A glutamate on a loop of the target, a type II toxin-antitoxin system HicA family toxin, stood out in the site studied here. It lay just beyond a helix, on a surface where acidic side chains mixed with a few basic and hydrophobic ones.

Target sequence: MSVNPLKNVSLKECRRFLLKVGCQNKRTTGGHEHWTRSDLLRPITIQTHIDPVPERIMKQIIKALEIDRDEFLEIMKSL

The binder was a nanobody (VHH), which started as: QVQLQESGGGLVQPGGSLRLSCAASGTIIANSRLGWYRQAPGKERELVASINRKDYAIYAESVEGRFTISRDNVKNTLYLQMNSLKPEDTAMYYCRDSNHKSWGQGTQVTVSS

Predicted complex (target, then binder):
Amino acid sequence: MSVNPLKNVSLKECRRFLLKVGCQNKRTTGGHEHWTRSDLLRPITIQTHIDPVPERIMKQIIKALEIDRDEFLEIMKSL
Amino acid sequence: QVQLQESGGGLVQPGGSLRLSCAASGTIIANSRLGWYRQAPGKERELVASINRKDYAIYAESVEGRFTISRDNVKNTLYLQMNSLKPEDTAMYYCRDSNHKSWGQGTQVTVSS
Repeated sequence: MSVNPLKNVSLKECRRFLLKVGCQNKRTTGGHEHWTRSDLLRPITIQTHIDPVPERIMKQIIKALEIDRDEFLEIMKSL
Repeated sequence: QVQLQESGGGLVQPGGSLRLSCAASGTIIANSRLGWYRQAPGKERELVASINRKDYAIYAESVEGRFTISRDNVKNTLYLQMNSLKPEDTAMYYCRDSNHKSWGQGTQVTVSS
């Protein structure tokens, strides 16, 4: 039975994932965290009051980082 | 059809070095996200290192500072330089092209005194 690794990702887990893949929390403003990495043209934004992070937002995050679902699962297992 | 062939594995003493190679055919690796994964007996396959199209590299915490992922787009080959090897690095190492969801057949690395 396959697991959808993008469902039910907590805000804490998402932050740990972003750190693991080399992102930095540049600033937090108005309930939004802005995460940067040198190869990204735009910051990744997550809302600090929404937990767990919506699946659609996790899809956008991994697409921006050029990480597929299998890679995401492997990274999450190492946290 | 994409084919990935790993080589460079072997038996090495702790503290030693190895360089793994992954020769690709049927694709141009310059356009792909590439990675090295490993699987030790009784464990799940884990990410060791990946490199994106802009040459941004990600490393597993356990290998950071010791391993270096790189590629040669002219030779269409991905590399993993493995320094300061430890017994816990013993595993089958696999090359992956994430864009084509393709895996190599693996090369065995054994670190033992």

Residues are numbered sequentially along each chain, not by an antibody scheme. All structures and effects on binding were computed, and none has been checked by experiment.

In the starting model, that glutamate, E66, met binder R33 from CDR1 and R53 from CDR2. Binder N52, K54 and Y56 gathered at the target loop carrying R37 and D39, while R96 and S98 of CDR3 reached target D68, D70 and E71. The nanobody framework lay against the helical target residues E74, I75 and K77.

## Trial 1: Isoleucine at 33

The first mutation was R to I at position 33, in CDR1. The arginine had rested against target E66, hydrogen bonded to its backbone and formed a salt bridge with target E71. Predicted binding was much stronger, and the mutant became the running best.

I33 kept only the packing against E66. Nearby, however, binder N52 and R53 now pressed against that glutamate, and R53 added a backbone hydrogen bond to it. Removing the long arginine probably let CDR2 settle around E66, which outweighed the lost salt bridge.

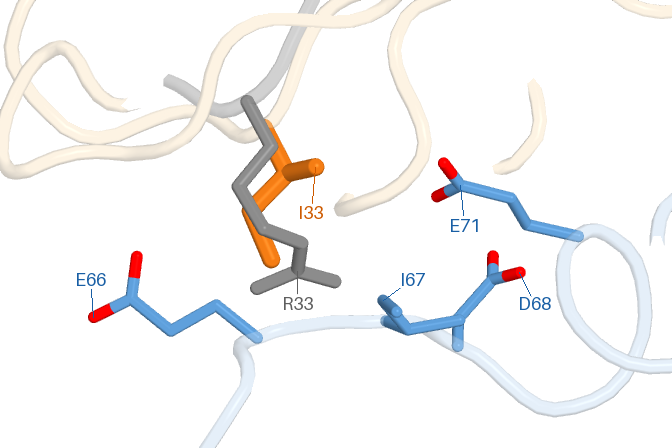
R to I at position 33, with the old side chain in gray, the new one in orange, and target E66, I67, D68 and E71 in blue. Each close-up shows one of several predicted models, with close polar atoms joined by dashes; only those that persist from model to model count as bonds in the text.

## Trial 2: Histidine at 33, asparagine at 53

This trial combined I to H at position 33 with R to N at position 53. Both old residues had touched target E66, the arginine also through a salt bridge and a backbone hydrogen bond. The pair scored far below the running best and was discarded.

H33 hydrogen bonded to the E66 backbone and leaned on target I67, but N53 hardly reached E66. Packing was also lost between binder N52 and E66, and between binder K54 and target D39. CDR2 seemed to have loosened, although this trial could not divide the blame between the mutations.

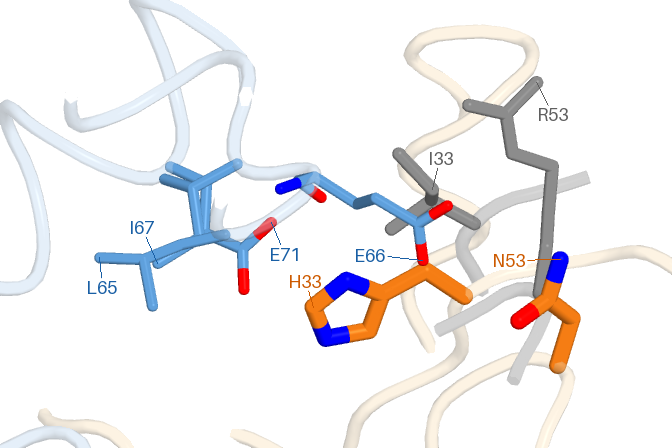
I to H at position 33 and R to N at position 53, beside target L65, E66, I67 and E71.

## Trial 3: Asparagine at 53

R to N at position 53 was next made alone, removing the arginine paired with target E66. It was predicted to weaken binding greatly, so R53 stayed.

Asparagine preserved the backbone hydrogen bond but neither the salt bridge nor the packing. A short, neutral amide apparently could not replace a side chain that both lay along the glutamate and complemented its charge.

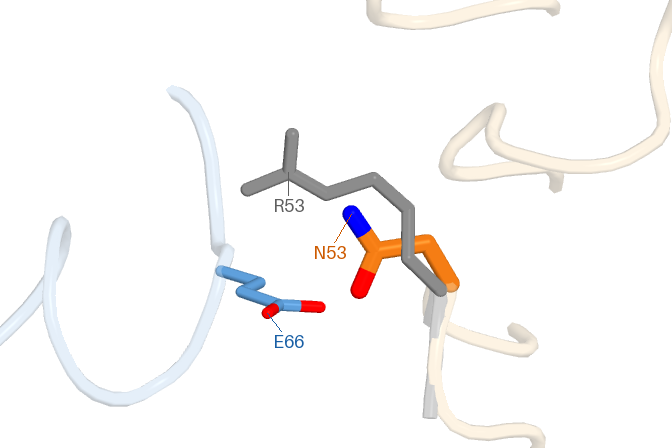
R to N at position 53, facing target E66.

## Trial 4: Lysine at 56

The mutation Y to K at position 56 replaced a CDR2 ring that lay against target R37 and D39. This was expected to reduce affinity sharply, and it was not kept.

The model gave no reliable placement from which to read new contacts. Loss of the flat ring, or a positive charge near R37, could have been responsible.

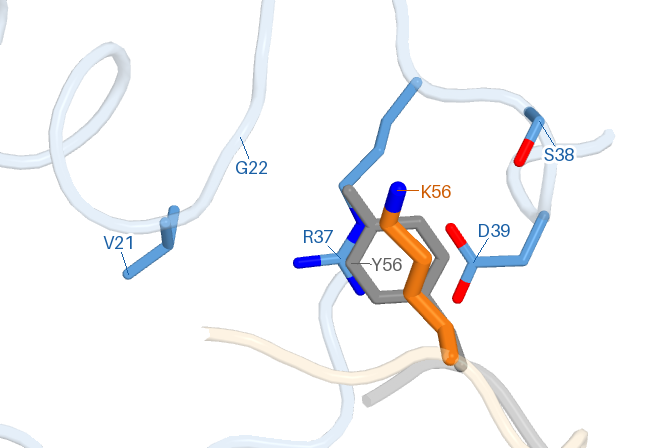
Y to K at position 56, near target V21, G22, R37, S38 and D39.

## Trial 5: Asparagine at 32, proline at 57

S to N at position 32, in CDR1, came together with A to P at position 57, in CDR2. Neither old residue had any consistent contact with the target. The double mutant scored above the running best, and both mutations were carried forward.

The new residues made no lasting contact either, so the interface did not explain the gain. Proline restricts the backbone and might have steadied CDR2, but neither mutation was tested alone.

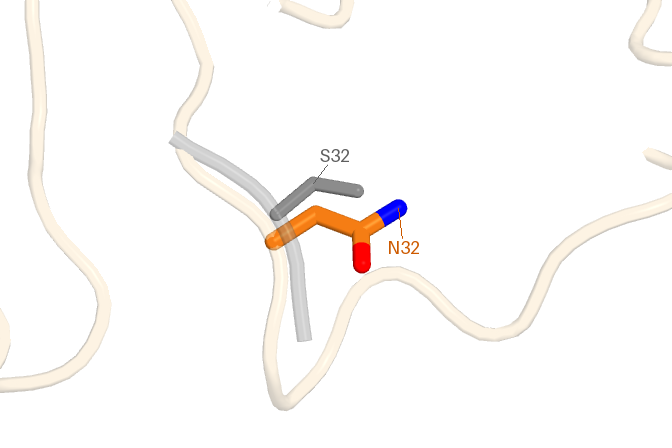
S to N at position 32, with no target residue close enough to be drawn.

## Trial 6: Serine at 33

I to S at position 33 exchanged the hydrophobic side chain resting on target E66 for a small polar one. Predicted binding was essentially unchanged, and I33 remained.

Serine made a hydrogen bond to the E66 backbone in place of the packing. That such different residues served equally suggested that the gain in trial 1 owed more to removing arginine than to adding a hydrophobic group.

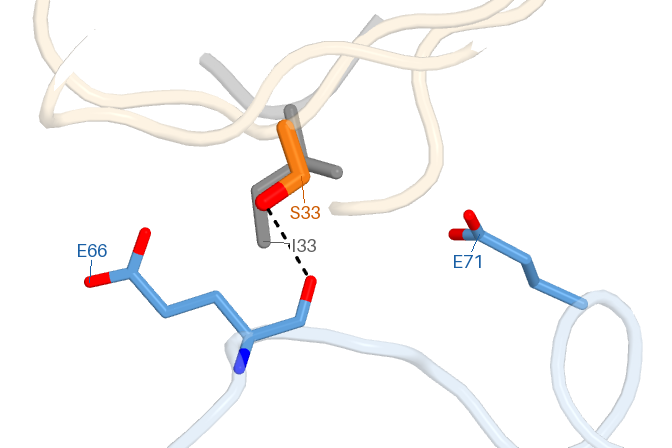
I to S at position 33, with target E66 and E71.

## Trial 7: Arginine at 54

K to R at position 54 conserved a positive charge in CDR2. The lysine had touched target D39 and hydrogen bonded to its backbone. The mutation was expected to enhance affinity, and it joined the running best.

R54 kept those contacts, formed salt bridges with target D39 and E66, lay against E66 and hydrogen bonded to the backbone of target A64. Binder N52 also gained a hydrogen bond to the backbone of target L65. The broad guanidinium group can donate hydrogen bonds in several directions, which probably let it link the two target loops and offset the like charge of nearby target R37.

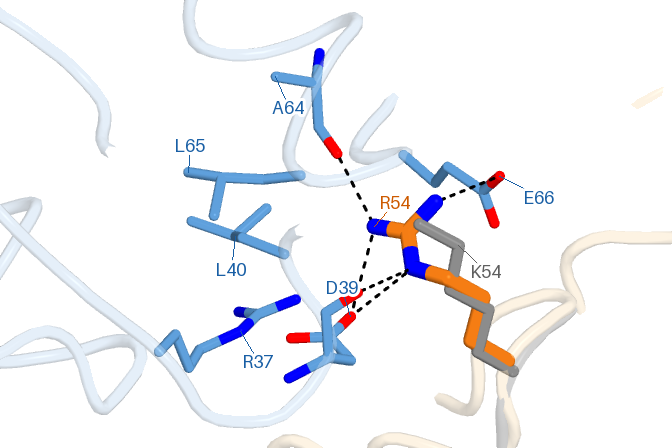
K to R at position 54, among target R37, D39, L40, A64, L65 and E66.

## Trial 8: Phenylalanine at 56

Y to F at position 56 took the hydroxyl off the ring that contacted target R37 and D39. The mutant scored about level with the running best, which kept its tyrosine.

Phenylalanine lay against the same residues. The hydroxyl therefore appeared to contribute little.

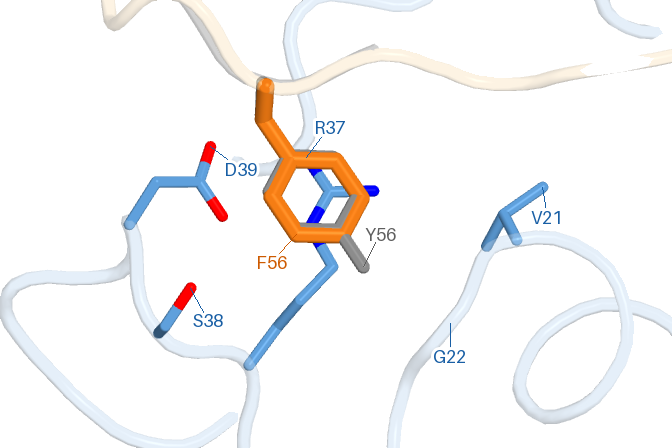
Y to F at position 56, beside target R37, S38 and D39, with V21 and G22 also shown.

## Trial 9: Tryptophan at 56

A larger ring replaced the tyrosine against target R37 and D39 in the mutation Y to W at position 56. It was expected neither to help nor to hurt appreciably, and was not adopted.

Tryptophan retained that packing, extended it to target G22 and hydrogen bonded to the backbone of target V21. Target K20 gained a backbone hydrogen bond with binder Y59 but lost its salt bridge with binder E61. There was evidently room for the larger ring, though the gains and the loss may have cancelled.

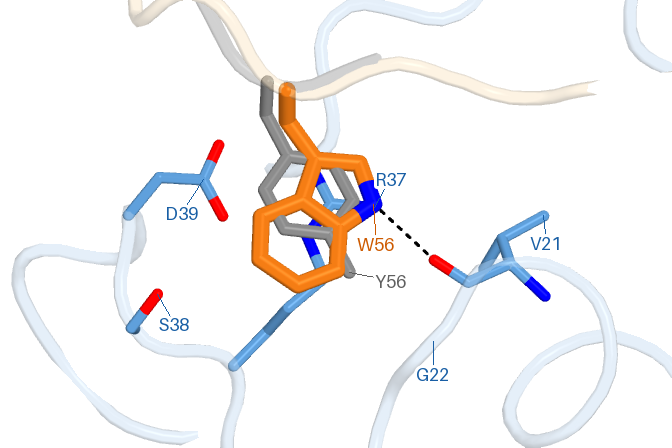
Y to W at position 56, with target V21, G22, R37, S38 and D39.

## Trial 10: Lysine at 56 in a new background

Y to K at position 56 was repeated, now in a binder carrying N32, R54 and P57. The tyrosine had still been resting on target R37 and D39. Predicted binding was far weaker, and the running best stood.

This time the lysine could be placed, and it touched both residues. Simply reaching them was apparently not enough, perhaps because a flexible, charged chain offers a poorer surface than a ring.

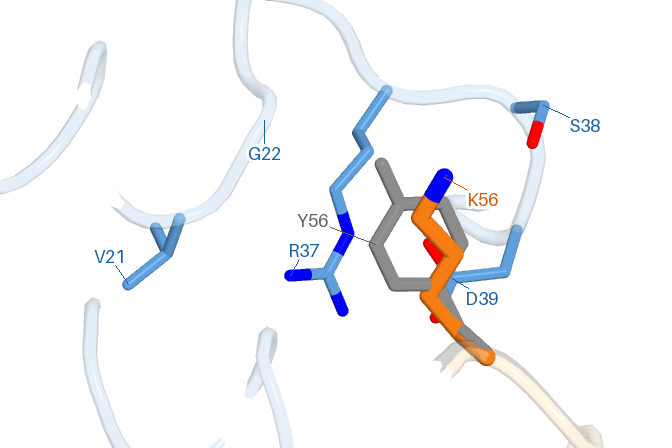
Y to K at position 56, shown with the target loop from R37 to D39 and with V21 and G22.

## Trial 11: Arginine at 56

Y to R at position 56 put a flat but charged group where the ring had met target R37 and D39. It was predicted to weaken binding severely and was dropped.

Arginine contacted both residues but brought its positive charge close to R37. Binder N52 traded its hydrogen bond to the target L65 backbone for one to E66, binder E61 lost its salt bridge with target K20, and binder R96 gained packing against target D70. Repulsion probably added to the cost of losing the aromatic ring.

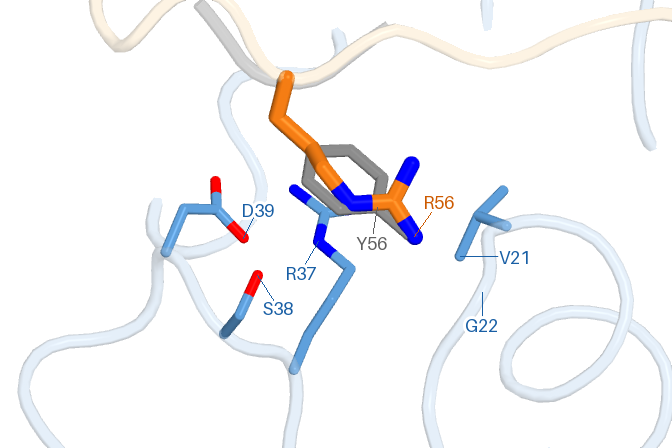
Y to R at position 56, near target V21, G22, R37, S38 and D39.

## Trial 12: Threonine at 52

N to T at position 52 altered a CDR2 residue that hydrogen bonded to target D39 and the L65 backbone while touching E66. The mutant scored far below the running best, so N52 was retained.

Threonine held on to D39 and E66 but no longer bonded to L65. Binder R54 also lost its salt bridge with D39, its hydrogen bond to the target A64 backbone and its proximity to target R37. The asparagine thus seemed to help position the arginine as well as making contacts of its own.

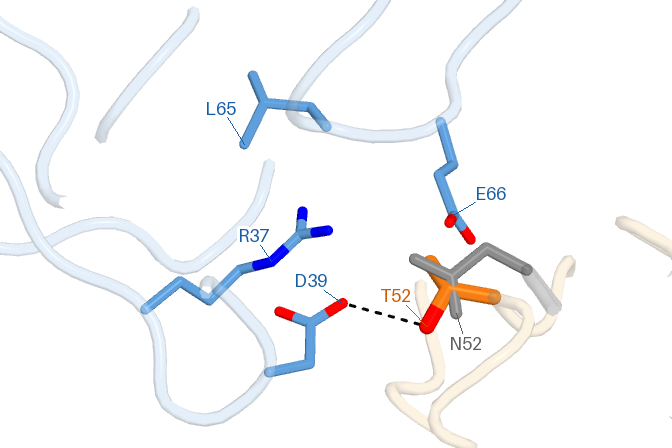
N to T at position 52, among target R37, D39, L65 and E66.

## Trial 13: Leucine at 56

With Y to L at position 56, a branched aliphatic side chain replaced the ring on target R37 and D39. A large reduction in affinity was expected, and tyrosine stayed.

Leucine touched D39 but not R37. Binder L47 lost its packing against target E71, and the hydrogen bonds from binder N52 to target L65 and from binder S98 to target D68 disappeared. Because leucine is neutral, repulsion could not explain every poor result here. The likelier common requirement was an aromatic face, which is well suited to lying against an arginine such as R37.

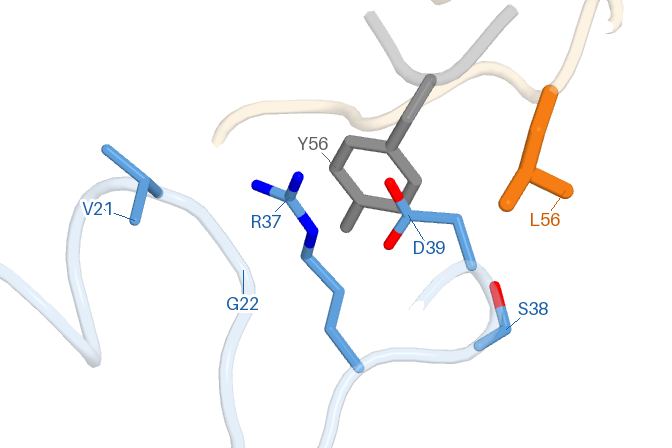
Y to L at position 56, beside target V21, G22, R37, S38 and D39.

## Trial 14: Serine at 33 in a new background

I to S at position 33 returned with binder R54 now present, again replacing the isoleucine that lay against target E66. Predicted binding hardly moved, and the running best kept I33.

Serine once more hydrogen bonded to the E66 backbone. Binder L47, N52 and S98 lost the same contacts as in trial 13, this time with no evident net cost. The penalty for leucine therefore more probably arose at position 56 itself.

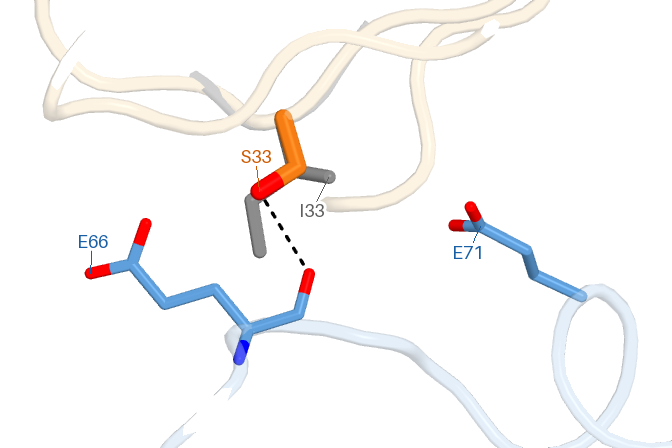
I to S at position 33, next to target E66 and E71.

## Trial 15: Serine at 52

N to S at position 52 shortened the side chain that spanned target D39, L65 and E66. The mutation was expected to hurt badly and was set aside.

Like threonine, serine kept the D39 hydrogen bond and the E66 packing but missed L65, and binder R54 suffered the same losses. Since serine is unbranched, threonine's branching was an unlikely explanation, and the longer reach of the amide seemed to matter. The L65 bond had been lost harmlessly in trial 14, which pointed to the disturbance of R54 as the greater cost.

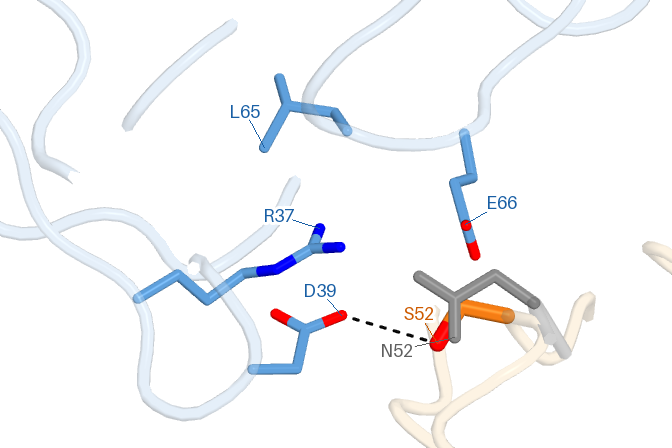
N to S at position 52, with target R37, D39, L65 and E66.

## Trial 16: Lysines at 56 and 96

Y to K at position 56 was paired with R to K at position 96, in CDR3. The tyrosine had lain on target R37 and D39, and the arginine had formed salt bridges with target D68 and D70. Together the mutations were predicted to weaken binding, and neither was kept.

K96 preserved the salt bridges, while K56 touched R37 and D39 with its charge close to R37. Earlier trials made position 56 the likely source of the loss. The contacts did not explain why the drop was smaller than with K56 alone.

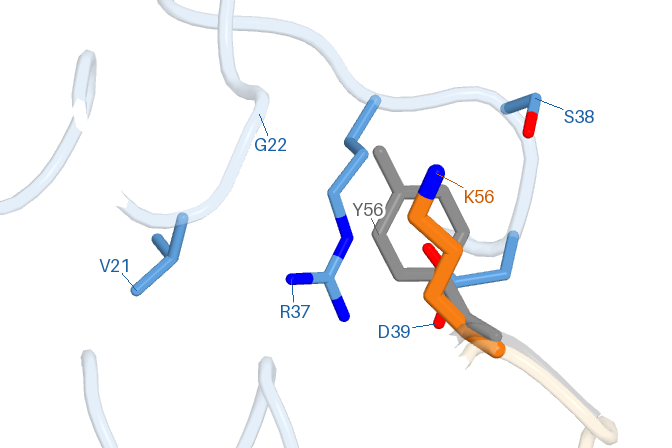
Y to K at position 56, drawn with target V21, G22, R37, S38 and D39.

## Trial 17: Glycine at 96

R to G at position 96 removed the side chain that paired with target D68 and D70. The mutant scored below the running best, and R96 remained.

Glycine made no persistent contact with the target. In the binder framework, E44 lost its salt bridge with target K77, and L47 came away from target I75. A positive residue at 96 probably both matched the aspartates and helped to seat the framework against the adjoining helix.

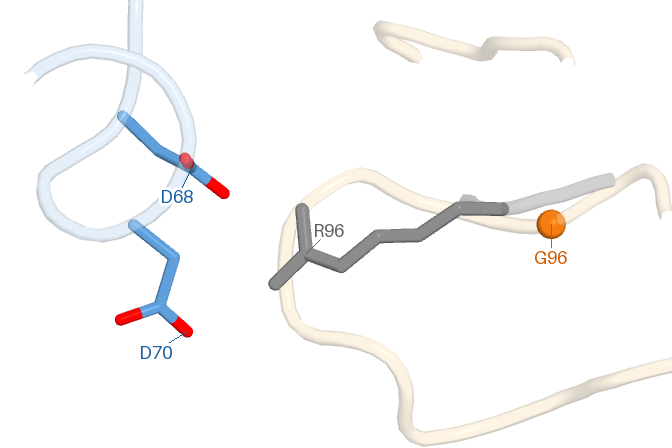
R to G at position 96, opposite target D68 and D70.

## The resulting design

The best design overall was the one reached in trial 7. It carried S to N at position 32, R to I at position 33, K to R at position 54 and A to P at position 57. Its predicted binding was far stronger than that of the start, and its interface was modeled with confidence.

Final sequence: QVQLQESGGGLVQPGGSLRLSCAASGTIIANNILGWYRQAPGKERELVASINRRDYPIYAESVEGRFTISRDNVKNTLYLQMNSLKPEDTAMYYCRDSNHKSWGQGTQVTVSS

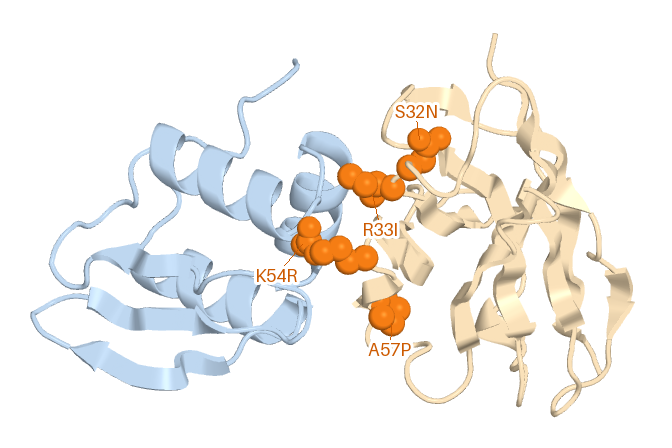
The whole final complex, with the target in pale blue, the binder in pale orange and the side chains that differ from the start as orange spheres.

The predictions favored a binder whose CDR2 joined the target loops bearing D39 and E66. That meant arginine at 53 to pair with E66, arginine at 54 to reach both acids, and asparagine at 52, apparently to support R54. Binder position 56 needed an aromatic ring against target R37, with tyrosine, phenylalanine and tryptophan about equal. At binder position 33, isoleucine was much preferred to arginine, and serine did as well as isoleucine. A positive side chain at 96 suited target D68 and D70, while binder N32 and P57 were favored as a pair without steady contact.

The choices to avoid, by the same predictions, were serine or threonine at 52, asparagine at 53, a basic or aliphatic residue at 56, and glycine at 96. Although the site was acidic, positive charge was favored only in particular places, and arginine at 33 or 56 was expected to hurt.